Student: The target is a putative glutathione-dependent formaldehyde-activating enzyme from Halomonas elongata. Its site consists largely of loops, bordered by parts of helices and a strand.

The target sequence is: MLLEGSCHCGAVRFRVVSPHPYPFNRCYCSICRKTAGGGGYAINLSGDADTLVVHGAEHTSIYQAEIDGLTSPGERHFCSRCASALWVFDPRWPELVHPFASAIDSDLPRPPERVHLMLENKPDWVEIESREQDRCFAGYPDESIAEWHARLGLEEG

The starting binder, a nanobody, is: QLQLVETGGGLVKPGGSLRLSCVVSGFTFKSYSMAWVRQAPGKELEWVSSIRSSGSNTFYEDSVRGRFTISTDNAKNTLYLQMSSLKPEDTAVYYCARVSKDWIPMDYWGQGTQVTVSS

Modelled complex:
């Protein structure tokens, strides 16, 4: 499906094709928590990096986290004018891009279950709003997106 | 059966060159992005370079940019890493890896090939 997104001030707009805009991956890692400015997590979607089209790219900036004194290759793209978090691109996985659900303006389908990950980094004040069908992980999920779709009977390619 | 076999490592003096090869079987090679990762003694795995399945986009860790070149030969199902201007800091076991099409990290890699840069 085609996802359309923007920053709050309108200086950056983008489109990306996502074969699977879910599961909604609620990432509670310290980088996502601090750079998104929300309620203790960010929702990372999955998209095809080759389909990403950006208008106003001159108004984007990139943040690369330092982990144990080393700069991570993961690129967090945000609007330089309004600080809106837009997407993550990691050249270690060059076919993927991960737009933040908070930046999407087009309709997003409700996932049949949500995935909560990196819970080992969650501070105590953040409450997990999980439902019985949701999956929770201290670190990364134990199931690929393809396996997740197959288990739930979702046949979108 | 999925296999990735690395060759081409060895002992080389600083400033020297090596070409690593990774022969792949058991999956449609041209359908996956591929990567090289390395592990120096006592260190964690470190990403070195990636190449998109199309072959047109290549990506490099900062310390190797301009010295290493990743490439593929789809006819031979082979991934290459051409290394030049080698430094002692490049000493590591180098692994060929298939990049996952999913949020999972790299899902398959080989046994590795040792590169030692020493005078």
């Amino acid at each position: 499906m085609l996802l359309e997104g923007s920053c709050h001030c309108g200086a950056v707009r983008f489109r990306v094709v996502s074969p699977h805009p879910y599961p909604f991956n609620r990432c509670y890692c310290s980088i996502c928590r601090k750079t998104a400015g929300g309620g203790g997590y960010a929702i990372n979607l999955s998209g095809d990096a080759d389909t990403l089209v950006v208008h106003g790219a001159e108004h984007t900036s990139i943040y690369q986290a330092e982990i144990d004194g080393l700069t991570s290759p993961g690129e967090r793209h945000f609007c330089s004018r309004c600080a809106s978090a837009l997407w993550v691109f990691d050249p270690r996985w060059p076919e993927l891009v991960h737009p933040f659900a908070s930046a999407i303006d087009s309709d997003l389908p409700r996932p049949p279950e949500r995935v909560h990950l990196m819970l080992e980094n969650k501070p105590d004040w953040v409450e997990i709003e999980s439902r019985e069908q949701d999956r929770c992980f201290a670190g990364y999920p134990d199931e690929s997106i393809a396996e997740w779709h197959a288990r739930l009977g979702l046949e979108e390619g | 059966q999925l296999q990735l076999v690395e060759t081409g490592g060895g002992l080389v003096k600083p400033g020297g060159s090596l070409r690593l090869s990774c022969v792949v079987s058991g999956f449609t090679f041209k359908s996956y992005s591929m990567a090289w990762v390395r592990q120096a003694p006592g260190k964690e795995l470190e990403w070195v370079s990636s190449i998109r399945s199309s072959g047109s986009n290549t990506f490099y860790e900062d310390s190797v940019r301009g010295r290493f070149t990743i490439s593929t030969d789809n006819a031979k199902n082979t991934l290459y890493l051409q290394m030049s201007s080698l430094k002692p800091e490049d000493t590591a076991v180098y692994y060929c890896a298939r990049v996952s099409k999913d949020w999972i990290p790299m899902d398959y890699w080989g046994q590795g090939t040792q590169v030692t840069v020493s005078s």

Tutor: Numbering runs sequentially along each chain, with no antibody scheme. All structures and binding effects here are predictions, so experiments might show something different.

Student: The start has no reliable modelled placement, so Trp103, in its CDR3 binding loop, has no assignable contacts. Would Trp103 to His strengthen the grip?

Tutor: No, the predicted grip weakens. This variant cannot be placed reliably either, so contacts offer no explanation. The start remains our template, the best design so far.

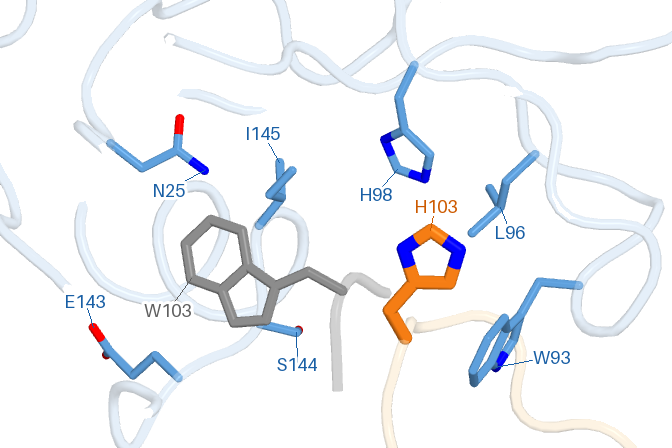
Binder Trp103 to His, old side chain gray and new orange, with target residues including Trp93, Leu96 and His98 in blue. In every panel, a dashed line is a polar contact in that particular model; the discussion ignores those that don't recur across predictions.

Student: Estimate whether Ser100 to Pro, also in CDR3 and without known contacts, improves, impairs or maintains binding.

Tutor: It likely improves binding greatly, and this becomes the template. The binder now has a defined pose, though Pro100 only grazes target Trp93. Proline restricts the backbone, so it may hold CDR3 in a suitable shape.

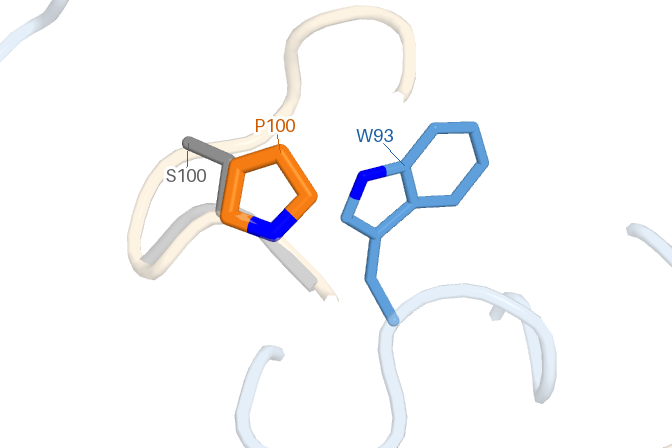
Binder Ser100 to Pro, with target Trp93.

Student: Arg52 in CDR2 forms a salt bridge with target Asp50, rests against target Pro94 and hydrogen-bonds to its backbone. With Arg52 to Asp, would the binder hold more firmly?

Tutor: No, far less firmly in the prediction, and the defined pose disappears. Aspartate probably cannot replace those bonds and brings negative charge toward Asp50. Arg52 stays.

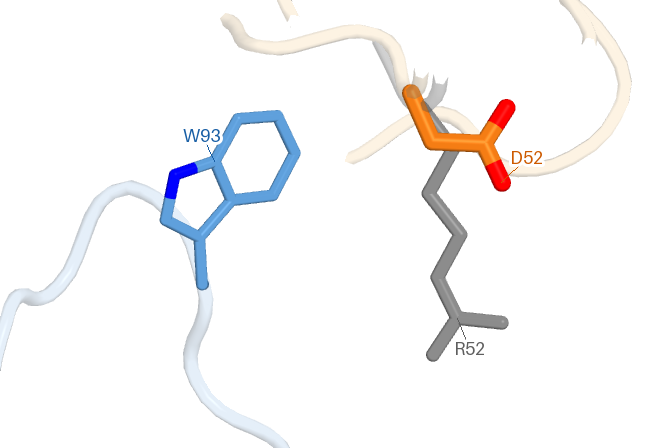
Binder Arg52 to Asp, with target Trp93 and the old binder overlaid on the new pose.

Student: Ser33 in CDR1 lies against target Pro94 and hydrogen-bonds to target Glu95. Would Ser33 to Gly strengthen the grip?

Tutor: No, the modelled grip is probably weaker, so the template stands. The binder sits differently, with Gly33 just brushing target Trp93. Losing the side chain may remove support against Pro94.

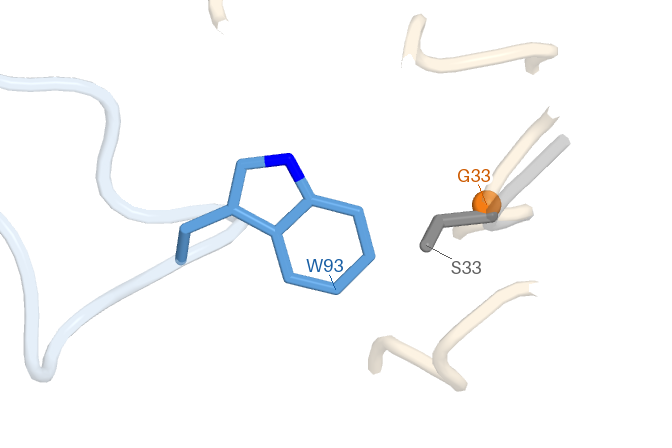
Binder Ser33 to Gly, with target Trp93 and the old binder overlaid on the new pose.

Student: What is your estimate for Ser33 to Ala, at that same contact with Pro94 and Glu95?

Tutor: Predicted binding improves, and Ala33 joins the template. It packs against both target residues, and binder Arg52 now contacts Glu95 too, although binder Asp102 loses a hydrogen bond to the backbone of target Ala146. Taken with glycine, this suggests that a small packing group matters more here than serine's hydroxyl.

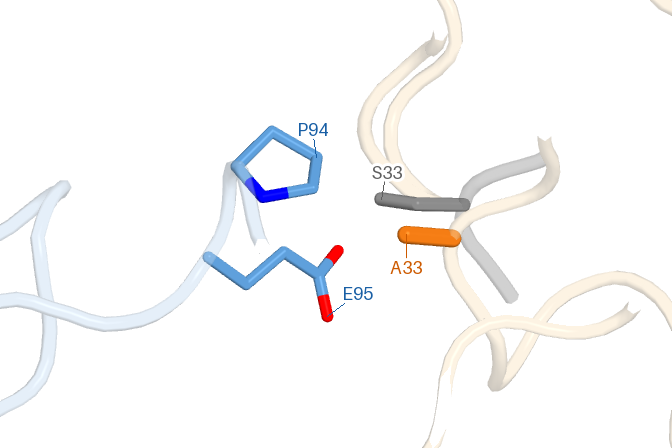
Binder Ser33 to Ala, with target Pro94 and Glu95.

Student: Consider Arg52 to Asp, Phe59 to Trp and Asp102 to Ile together. Arg52 holds target Asp50, Pro94 and Glu95, and Phe59 in CDR2 covers target Phe89, Pro91 and Pro94. Asp102 in CDR3 contacts target Ser144 and Ile145, with hydrogen bonds to Trp93 and Ile145. Would this variant hold more firmly?

Tutor: No, it is predicted to hold far less firmly, with no dependable pose, and it is dropped. Asp52 was already damaging alone and could account for this, so the other mutations cannot be judged.

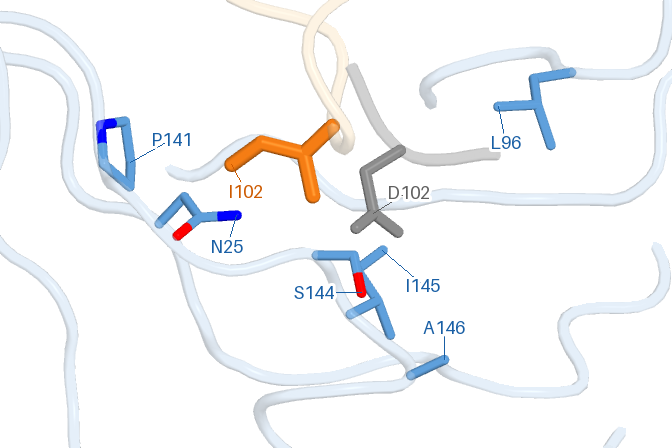
Binder Asp102 to Ile, with target residues including Ser144, Ile145 and Ala146.

Student: Would Arg52 to His, Phe59 to Trp and Pro105 to Phe strengthen the grip? The first two start from those same contacts, and Pro105 in CDR3 leans on target Tyr140.

Tutor: No, the computed grip weakens, and the template stays. In an altered pose, His52 bonds to the backbone of target Arg92 and contacts Trp93, while Trp59 meets target Pro91 and Arg92. Phe105 reaches target Ile31, Ile67, Met118 and Tyr140. That greasy patch may not repay the lost salt bridge, but no mutation is isolated.

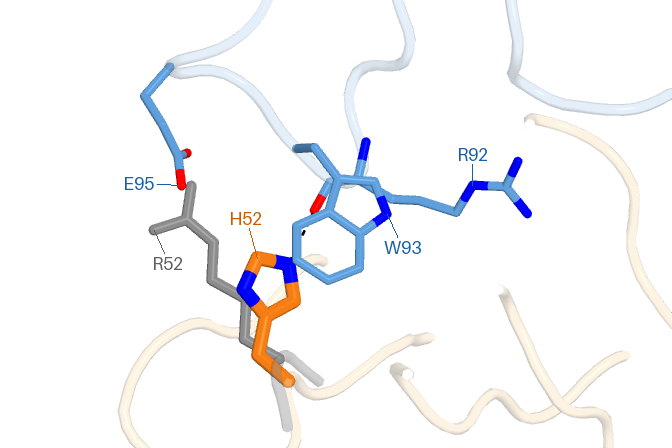
Binder Arg52 to His, with target Arg92, Trp93 and Glu95 and the old binder overlaid on the new pose.

Student: Ile51 in CDR2 only skims target Pro94. Does Ile51 to Glu improve, impair or maintain binding?

Tutor: It is expected to impair binding severely, so Ile51 stays. The pose shifts, and Glu51 finds no consistent partner. Isoleucine here commonly faces the nanobody's core, where a charge could disturb the support for CDR2.

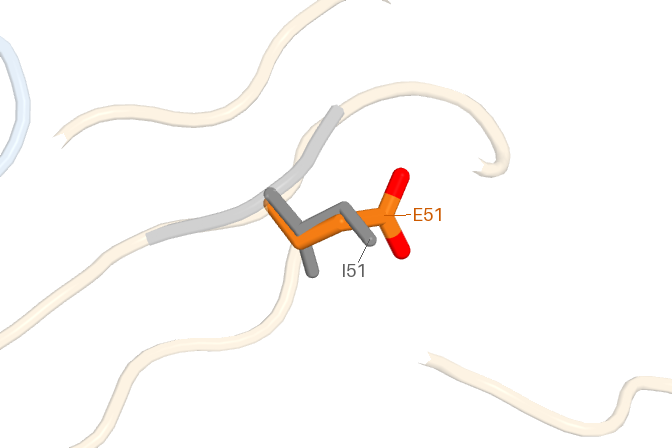
Binder Ile51 to Glu, with the old binder overlaid on the new pose and no target residue near enough to draw.

Student: Lys101 in CDR3 makes only glancing contact with target Leu96. With Lys101 to Gln, would the hold be firmer?

Tutor: No, the predicted hold is far weaker, with no trustworthy placement, and Lys101 is kept. Its slight contact does not explain this. Its positive charge might suit this acidic site or stabilize the loop.

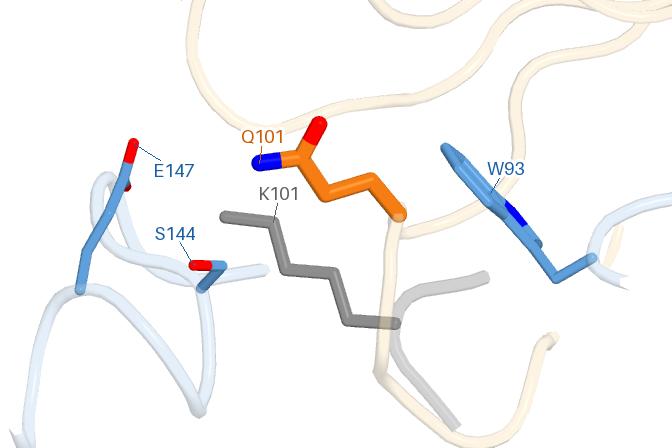
Binder Lys101 to Gln, with target Trp93, Ser144 and Glu147 and the old binder overlaid on the new pose.

Student: Would Phe59 to Tyr, Ile104 to Ala and Met106 to Phe strengthen the grip? Phe59 covers target Phe89, Pro91 and Pro94. In CDR3, the Ile104 backbone hydrogen-bonds to target Trp93, and Met106 rests on target Arg92.

Tutor: Yes, modelled binding strengthens, and all three enter the template. Tyr59 and Ala104 keep the earlier contacts, while Phe106 lies against both Arg92 and Trp93. Binder Asp102 also ends up near the like charge of target Glu147. Added aromatic packing is a plausible reason for the gain, but the credit belongs to the set.

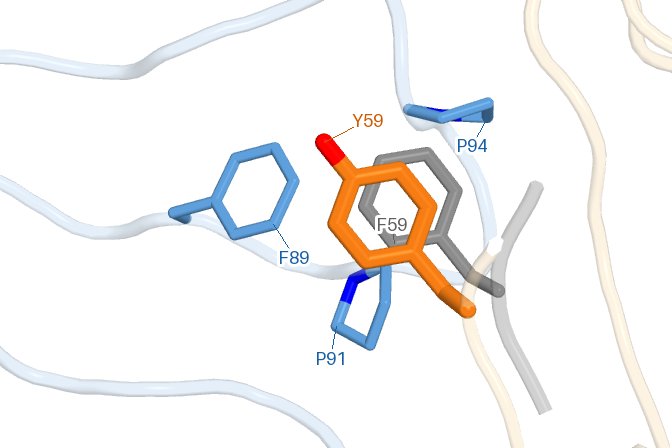
Binder Phe59 to Tyr, with target Phe89, Pro91 and Pro94.

Student: Ala104 bonds to target Trp93 through its backbone. Estimate the effect of Ala104 to Met.

Tutor: It likely maintains binding, and the template keeps alanine. Met104 makes the same bond, suggesting that this position works mainly through its backbone.

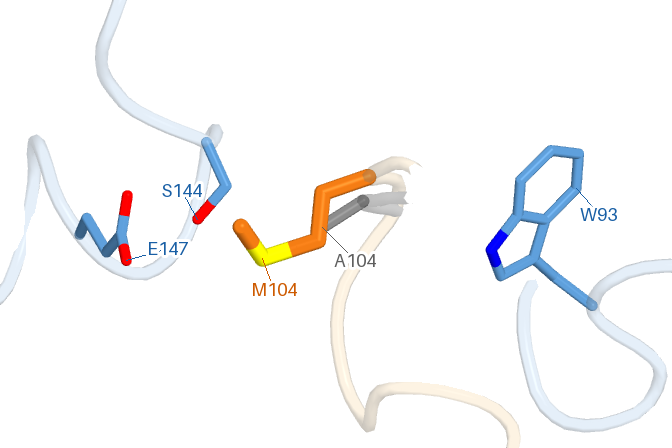
Binder Ala104 to Met, with target Trp93, Ser144 and Glu147.

Student: Ser54 in CDR2 hardly reaches target Glu95. With Ser54 to Lys, would the binder hold more firmly?

Tutor: No, about as firmly as before by prediction, so Ser54 stays. Lys54 forms a salt bridge with target Asp50. Binder Asp102 gains hydrogen bonds to the backbones of target Ile145 and Ala146 and no longer crowds Glu147. Perhaps the cost of shedding water and ordering the lysine cancels these gains.

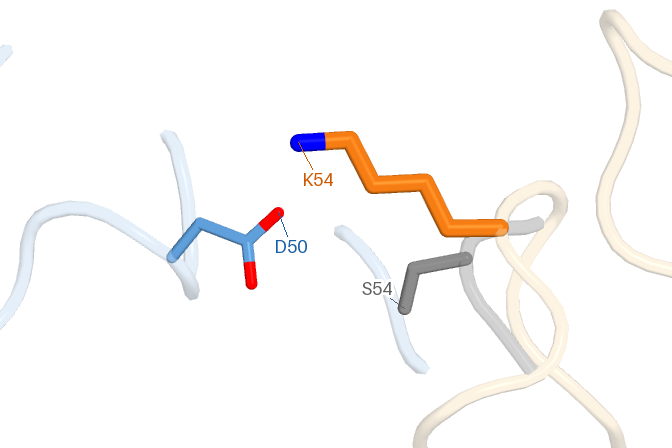
Binder Ser54 to Lys, with target Asp50.

Student: Ile51 skims target Pro94, and Phe106 contacts target Arg92 and Trp93. Would Ile51 to Gln with Phe106 to Met strengthen the grip?

Tutor: No, the predicted grip weakens sharply, no clear pose emerges, and neither is kept. A polar residue at 51 may unsettle CDR2 while methionine gives up aromatic packing, but their shares are unknown.

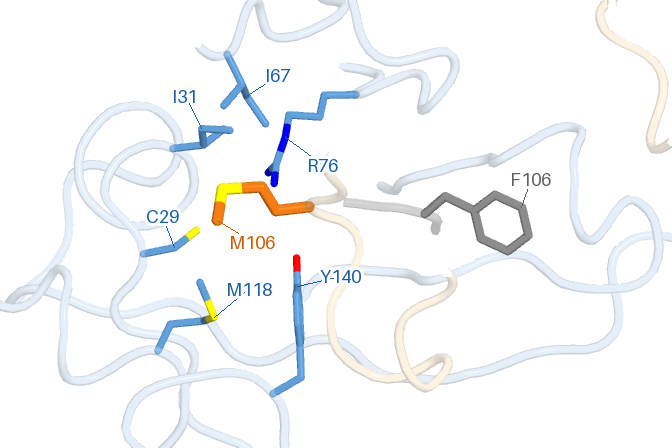
Binder Phe106 to Met, with target residues including Ile31, Ile67 and Tyr140 and the old binder overlaid on the new pose.

Student: From those same contacts, and with Tyr59 on target Phe89, Pro91 and Pro94, what do you estimate for Ile51 to Phe, Tyr59 to Phe and Phe106 to Met?

Tutor: They likely impair binding heavily, so the template is unchanged. The placement is again uncertain. Phenylalanine may be too bulky at 51, though this variant shares Met106 with the previous one, which leaves the cause open.

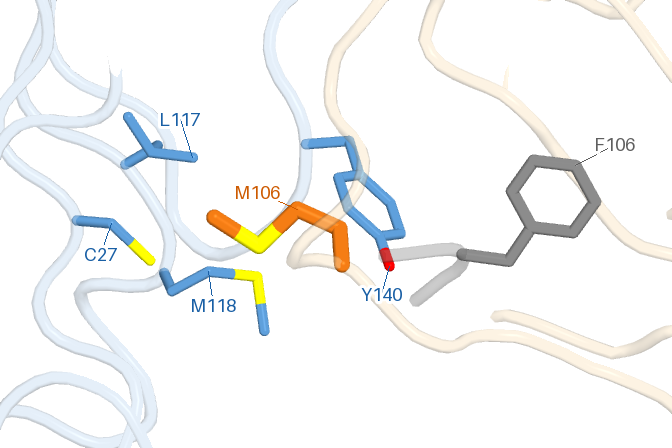
Binder Phe106 to Met, with target Cys27, Leu117, Met118 and Tyr140 and the old binder overlaid on the new pose.

Student: With Tyr59 to Phe alone, on that same target patch, would the hold be firmer?

Tutor: No, the computed hold is about the same, and Tyr59 stays. Phe59 covers the same three residues, and binder Arg52 adds packing against target Asp50. The hydroxyl seems dispensable, which points to positions 104 and 106 for the earlier joint gain.

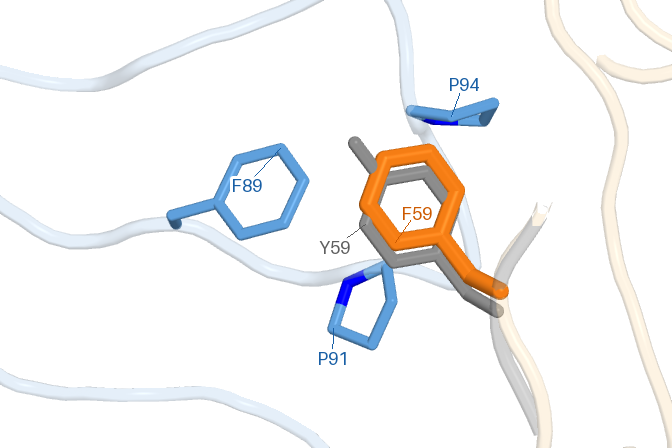
Binder Tyr59 to Phe, with target Phe89, Pro91 and Pro94.

Student: Which design ranks highest overall?

Tutor: The one carrying Ser33 to Ala, Phe59 to Tyr, Ser100 to Pro, Ile104 to Ala and Met106 to Phe. It is predicted to bind far better than the start, with a confidently modelled interface.

Its sequence is: QLQLVETGGGLVKPGGSLRLSCVVSGFTFKSYAMAWVRQAPGKELEWVSSIRSSGSNTYYEDSVRGRFTISTDNAKNTLYLQMSSLKPEDTAVYYCARVPKDWAPFDYWGQGTQVTVSS

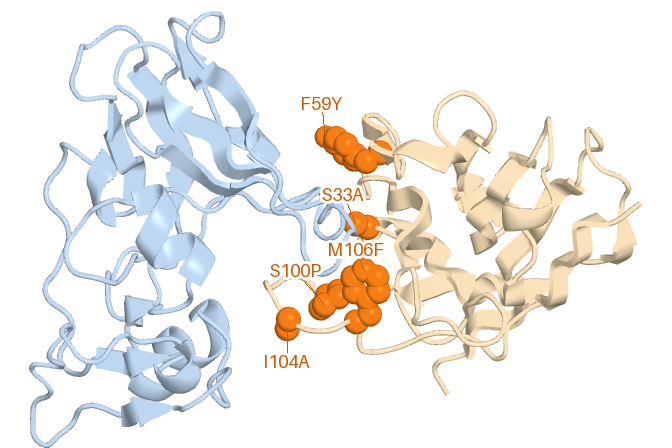
The whole final complex, with the target pale blue, the binder pale orange and side chains that differ from the start as orange spheres.

Student: What does this target want from a binder?

Tutor: The predictions favor a close fit around the target loop from Pro91 to Glu95. Around its Pro94, they favor a small Ala33, a Tyr or Phe ring at 59, and Arg52, which also pairs with target Asp50. Binder Ser50 hydrogen-bonds to the backbone of target Pro91, and Ser53 to target Glu95, while framework Trp47 covers target Pro73, Pro91 and Arg92.

Target Trp93 is met by the binder's hydrophobic Val99, Trp103 and Phe106, plus a backbone bond from position 104, where Ala and Met both serve. Binder Asp102 adds a hydrogen bond to target Ser144.

The predictions also favor keeping the binder's Pro100, Ile51 and Lys101, despite their slight contacts, and show no clear benefit from an extra salt bridge at 54. They argue against acidic residues at 51 or 52, glutamine at 101, histidine at 103 and probably glycine at 33.